An arginine projecting from a helix marks the binding site on the target, an N-acetyltransferase from the Brucella/Ochrobactrum group. Other basic residues and a hydrophobic patch lie nearby. All structures and outcomes below were computed and remain unverified by experiment.

Target sequence: MIETALFGWQPVRGSHSIIGEFVCKIVFDDPYALDKYAAMGFFEDGELIAGVLFHNWHPESGVMEMTAGSSSKRWLNRRTLQQIMSLVFDGFKNQLVVMRVSDRNQNMIRIARAYGFSETFIPRLRGRDEGEFIFTLTDDDWRNGRFFKASIDR

Starting minibinder sequence: MSEEEKLEELLEEALEYVEKNKDKVSTVEEAEKMIEKLEKKLVKKYGVDEEDARLDFVLALVMLLDSLQ

The 69-residue binder engaged the site mainly through helix 3, while helix 1 also reached that arginine, Arg78. Each variant was compared with the best design so far, called the working design, which was initially the starting sequence. All substitutions were in the binder.

## Variant 1

If Glu51Asp + Asp52Glu + Leu55Phe was introduced, binding was predicted to weaken greatly. In helix 3, Glu51 and Asp52 had met the target's Arg146, and Leu55 had rested on its Ala114, Tyr115 and Phe147. The variant could not be placed reliably, and the effects of resizing the acids and enlarging the leucine could not be separated.

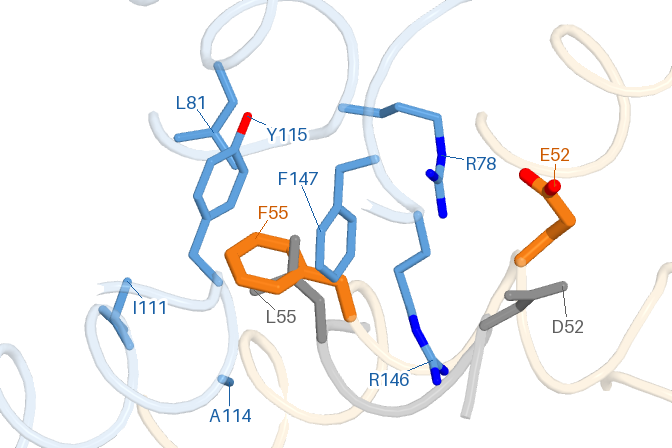
Leu55Phe and Asp52Glu near the target's Tyr115, Arg146 and Phe147, with old side chains gray, new ones orange and target residues blue. Here and below, any dashes link polar atoms that lie close in one sampled model; the description keeps to bonds found in a majority of the models.

## Variant 2

Carrying Leu55Val, the binder was expected to attach far less firmly. No dependable binding arrangement emerged. Valine is hydrophobic but shorter than leucine, and probably could not span the target's Ala114, Tyr115 and Phe147.

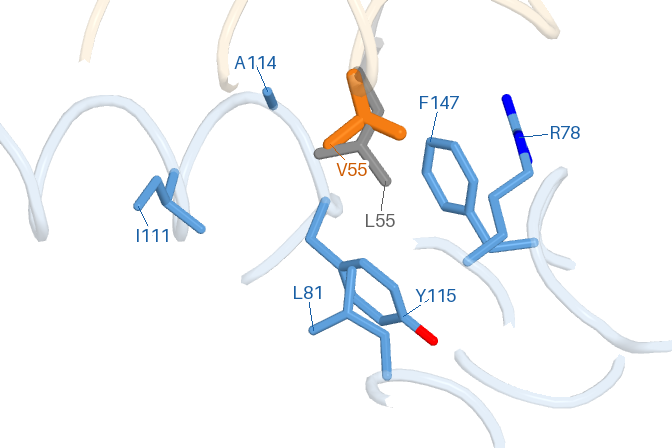
Leu55Val beside the target's Ala114, Tyr115 and Phe147.

## Variant 3

The takeaway for Asp56Pro was that predicted binding deteriorated sharply. Asp56, in helix 3, had formed a salt bridge with the target's Arg78. Proline removes that charge and constrains the backbone, either of which may have mattered in this background, but the modelled complex was too uncertain to tell.

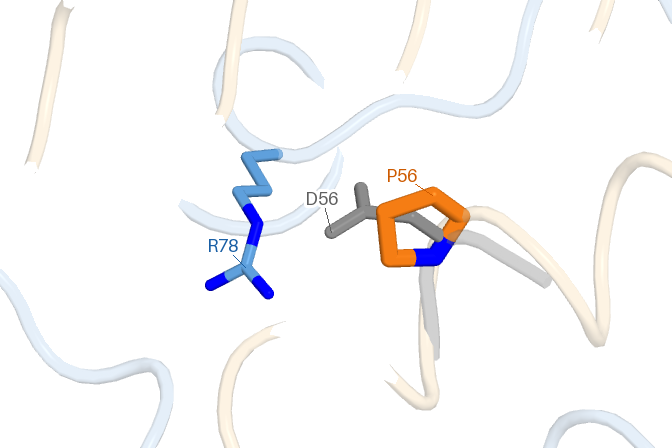
Asp56Pro near the target's Arg78, with the variant overlaid on the earlier design's pose.

## Variant 4

One would expect Leu55Phe + Asp56Trp + Met63Glu + Asp66Glu to bind more weakly than the working design. Phe55 added contacts with the target's Leu81 and Ile111, and Trp56 lay against its Asn77, Arg78, Leu81 and Phe147. Glu63 lost touch with the target's Lys73, while Glu66 formed a salt bridge to it. The binder's salt bridges from positions 56 and 49 disappeared, as did a backbone hydrogen bond between its Asp52 and the target's Arg78. The added aromatic packing may not have repaid these polar losses.

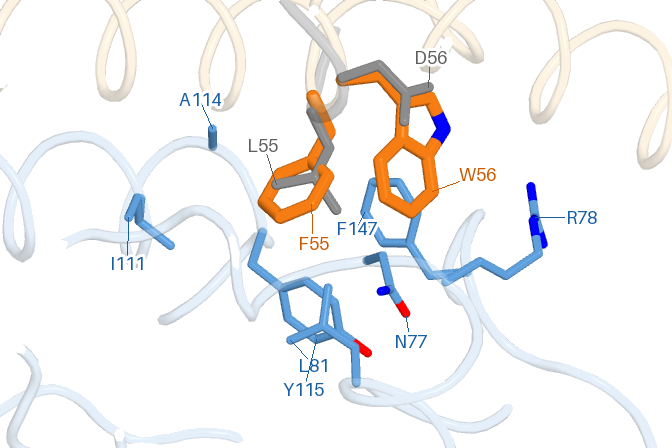
Leu55Phe and Asp56Trp among the target's Arg78, Leu81, Ile111 and Phe147.

## Variant 5

For predicted binding, Leu7Ile + Leu55Ala + Val62Ala + Asp66Phe was strongly detrimental. Leu7 had touched the target's Arg78, Val62 its Lys73, Asn107 and Ile111, and Asp66 its Lys73. The position of the variant was unresolved. Trimming two hydrophobic side chains on helix 3 was a plausible cause, although neither was isolated here.

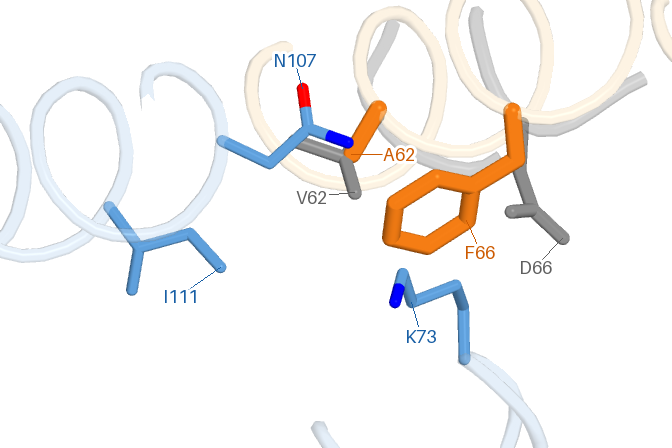
Asp66Phe and Val62Ala near the target's Lys73, Asn107 and Ile111, overlaid on the earlier design's pose.

## Variant 6

If Val62His was introduced, modelled binding weakened markedly. No credible complex was obtained. A larger, polar ring probably fitted poorly where valine had nestled against the target's Asn107 and Ile111.

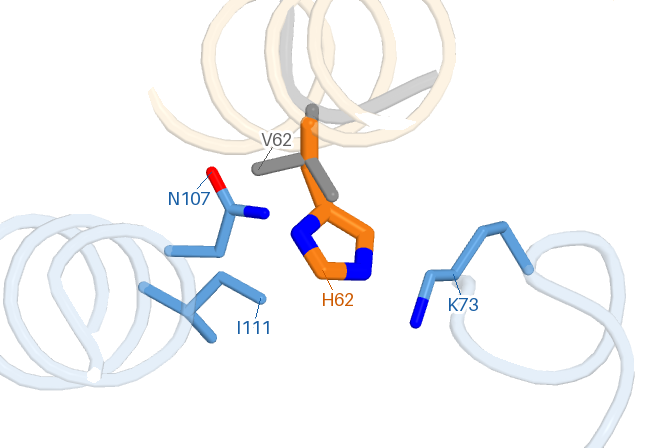
Val62His beside the target's Lys73, Asn107 and Ile111.

## Variant 7

Carrying Leu55Ala, the binder was predicted to attach much less firmly. Its placement was uncertain. As with valine, the shortened side chain presumably left the target's hydrophobic patch around Tyr115 poorly covered.

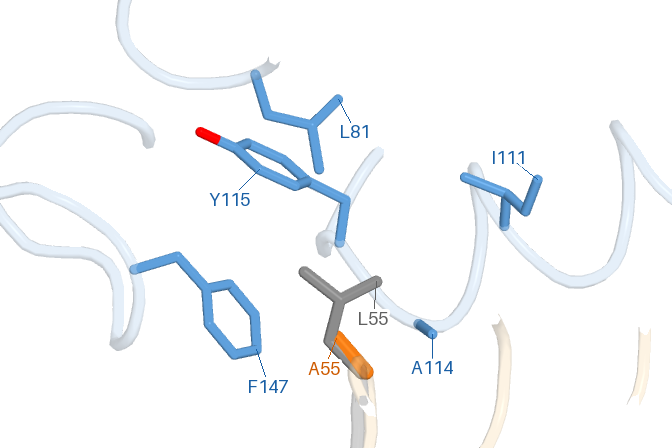
Leu55Ala near the target's Ala114, Tyr115 and Phe147, overlaid on the earlier design's pose.

## Variant 8

The takeaway for Val62Met was a steep fall in computed binding. The model gave no trustworthy arrangement. Methionine is nonpolar but longer than valine, so this result and that for histidine together suggested limited room beside the target's Ile111.

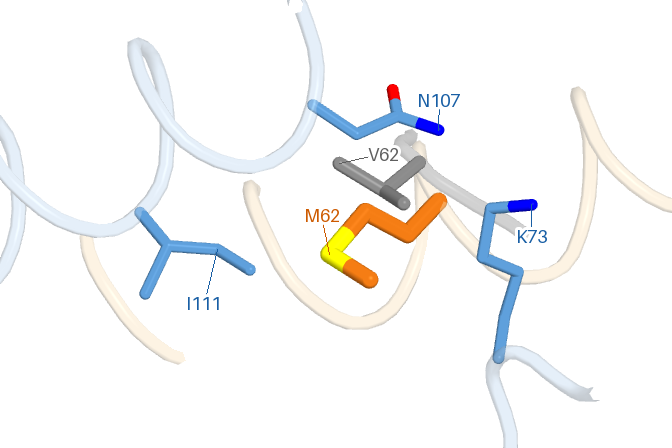
Val62Met beside the target's Lys73, Asn107 and Ile111.

## Variant 9

One would expect the Leu15Tyr variant to bind more tightly than the working design. Leu15, in helix 1, had made no lasting target contact. Tyrosine lay against the target's Arg74 and hydrogen-bonded to the backbone of its Leu76, suggesting that a long ring with a polar tip suited this loop. The binder's Glu12 also paired with Arg74, and its Asp66 reached the target's Ser72, while Val62 left the target's Lys73. This variant became the working design.

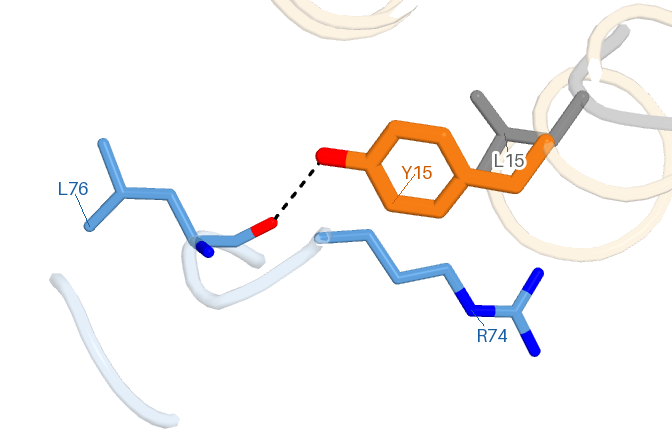
Leu15Tyr beside the target's Arg74 and Leu76.

## Variant 10

For predicted binding, Glu4Asp was essentially neutral. The shorter acid in helix 1 lost the packing and salt bridge that Glu4 had made with the target's Lys149, implying that this pairing contributed little. The substitution was not retained.

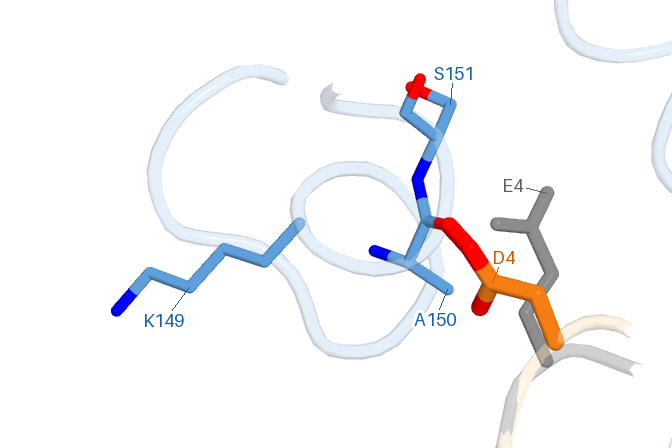
Glu4Asp near the target's Lys149, Ala150 and Ser151.

## Variant 11

If Leu11Phe + Glu51Val + Leu55Ile + Leu59Ile was introduced, binding was predicted to weaken substantially. Phe11 preserved a contact with the target's Asn77, but Val51 only grazed its Arg146, Ile55 no longer reached its Tyr115, and Ile59 kept its Leu76 while losing its Ile111. The binder shifted, and its Glu4 and Glu12 lost their salt bridges. Poorer hydrophobic coverage may have contributed, but no single substitution could be blamed.

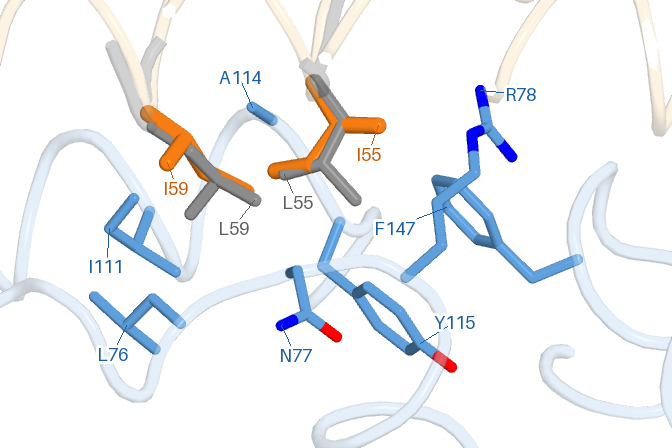
Leu55Ile and Leu59Ile near the target's Leu76, Ile111, Tyr115 and Phe147.

## Variant 12

Carrying Glu8Asp + Lys41Val + Met63Tyr, the binder was expected to attach more firmly. Met63 had by then touched only the target's Arg74, whereas Tyr63 lay against both Lys73 and Arg74. Asp8 in helix 1 brushed the target's Arg78, position 41 in helix 2 still had no steady contact, and the binder's Glu12 lost its salt bridge. An aromatic ring against long basic side chains was a plausible but unisolated source of the gain. All three substitutions entered the working design.

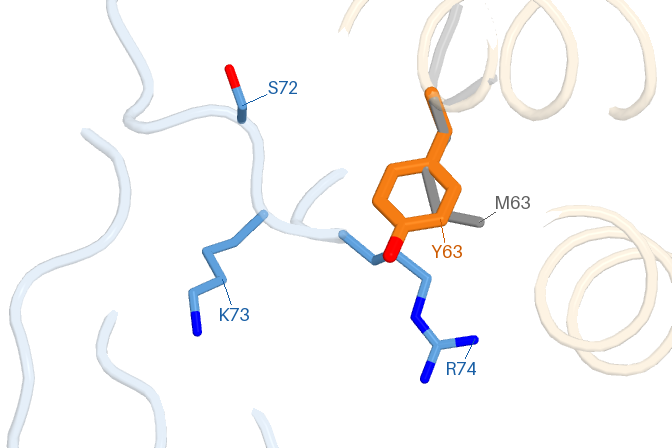
Met63Tyr beside the target's Ser72, Lys73 and Arg74.

## Variant 13

The takeaway for Glu51Tyr + Leu55Val + Leu65Glu was that predicted binding deteriorated severely. Glu51 had rested on the target's Arg146 and Leu65 on its Arg110, but the new contacts could not be established. Leu55Val had been damaging alone in the starting design and may have sufficed here.

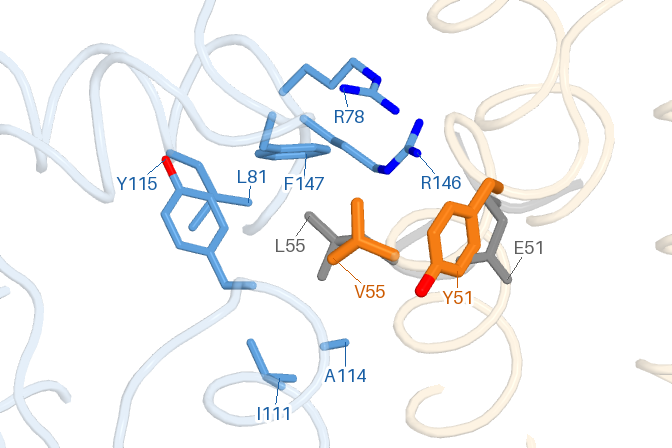
Leu55Val and Glu51Tyr near the target's Tyr115, Arg146 and Phe147.

## Variant 14

One would expect the Leu59Ile variant to bind about as tightly as the working design. Isoleucine, in helix 3, kept the contact with the target's Leu76 but lost that with its Ile111, and the binder's Glu12 regained its salt bridge to the target's Arg74. The position apparently tolerated either isomer. The working design was unchanged.

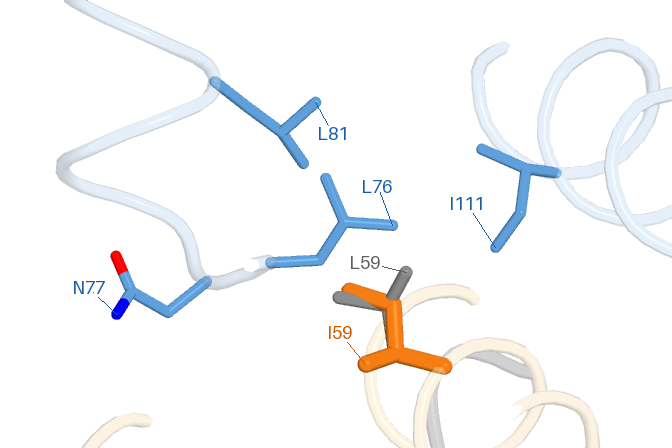
Leu59Ile near the target's Leu76 and Ile111.

## Variant 15

For modelled binding, Leu11His + Val62Ser + Leu65Ala was highly detrimental. His11 still met the target's Asn77. Ser62 formed a backbone hydrogen bond with the target's Asn107 but gave up valine's packing on Arg110 and Ile111, and Ala65 also left Arg110. The binder's Tyr15 lost its hydrogen bond, although Glu12 recovered its salt bridge. The loss of nonpolar contact along this target helix probably outweighed the polar gains.

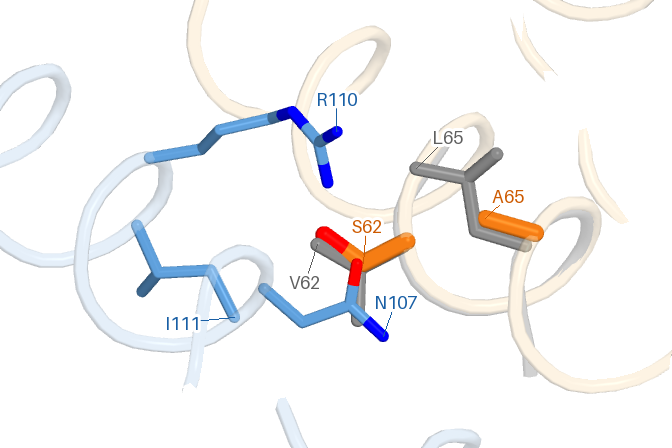
Val62Ser and Leu65Ala beside the target's Asn107, Arg110 and Ile111.

## Variant 16

If Glu3Leu + Arg54Lys + Asp56Pro + Leu59Ile was introduced, binding was predicted to improve. Pro56 exchanged the salt bridge to the target's Arg78 for packing on its Phe148, and Ile59 touched both its Leu76 and Ile111. Leu3 skimmed the target's Ser151, and position 54 still made no steady contact. Arg78 lost its contacts with the binder's Leu7 and Asp52 but gained Glu4 and a salt bridge from Asp8. The binder's Asp49 lost its salt bridge to the target's Arg146.

Asp8, absent from variant 3, may have made proline acceptable by supplying another partner for Arg78, although this was not tested separately. All four substitutions were retained.

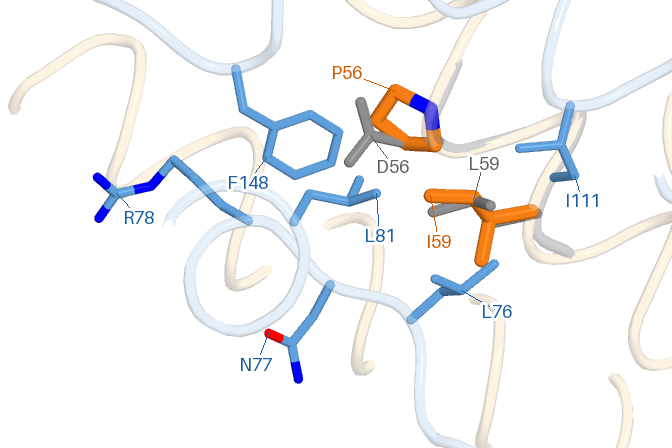
Leu59Ile and Asp56Pro near the target's Leu76, Arg78, Ile111 and Phe148.

## The resulting design and the target's preferences

Variant 16 was the best design overall, with a confidently modelled interface and far stronger predicted binding than the start. It carried Glu3Leu + Glu8Asp + Leu15Tyr + Lys41Val + Arg54Lys + Asp56Pro + Leu59Ile + Met63Tyr.

Final sequence: MSLEEKLDELLEEAYEYVEKNKDKVSTVEEAEKMIEKLEKVLVKKYGVDEEDAKLPFVIALVYLLDSLQ

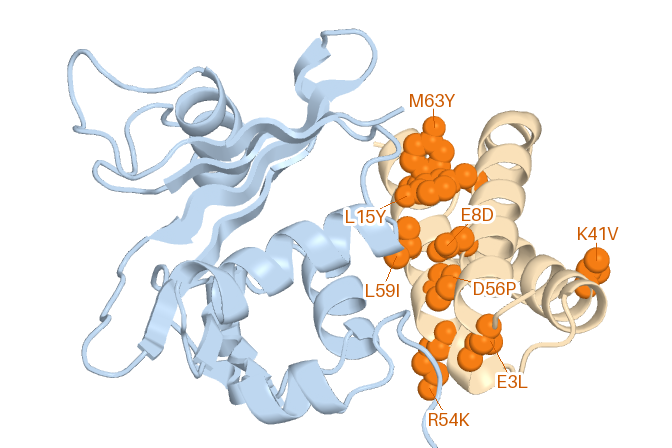
The final complex, with the target pale blue, the binder pale orange and side chains that differ from the start as orange spheres.

The predictions favored a closely fitted hydrophobic face on binder helix 3. This meant leucine at 55 against the target's Ala114 and Tyr115, leucine or isoleucine at 59 against its Leu76, and valine at 62 against its Asn107 and Ile111, supported by the binder's Val58 and Leu65. They also favored tyrosines facing the target loop around Arg74, most clearly at 15 and, with less certainty, at 63. Around this core, the binder's acidic Asp8, Glu12, Glu32 and Asp52 paired with the target's Arg78, Arg74, Arg110 and Arg146, respectively.

The predictions argued against shortening Leu55 and against enlarging Val62, and variants that shrank Val62 also fared poorly. Removing the acid at 56 was favored only in a design where another acid engaged the target's Arg78.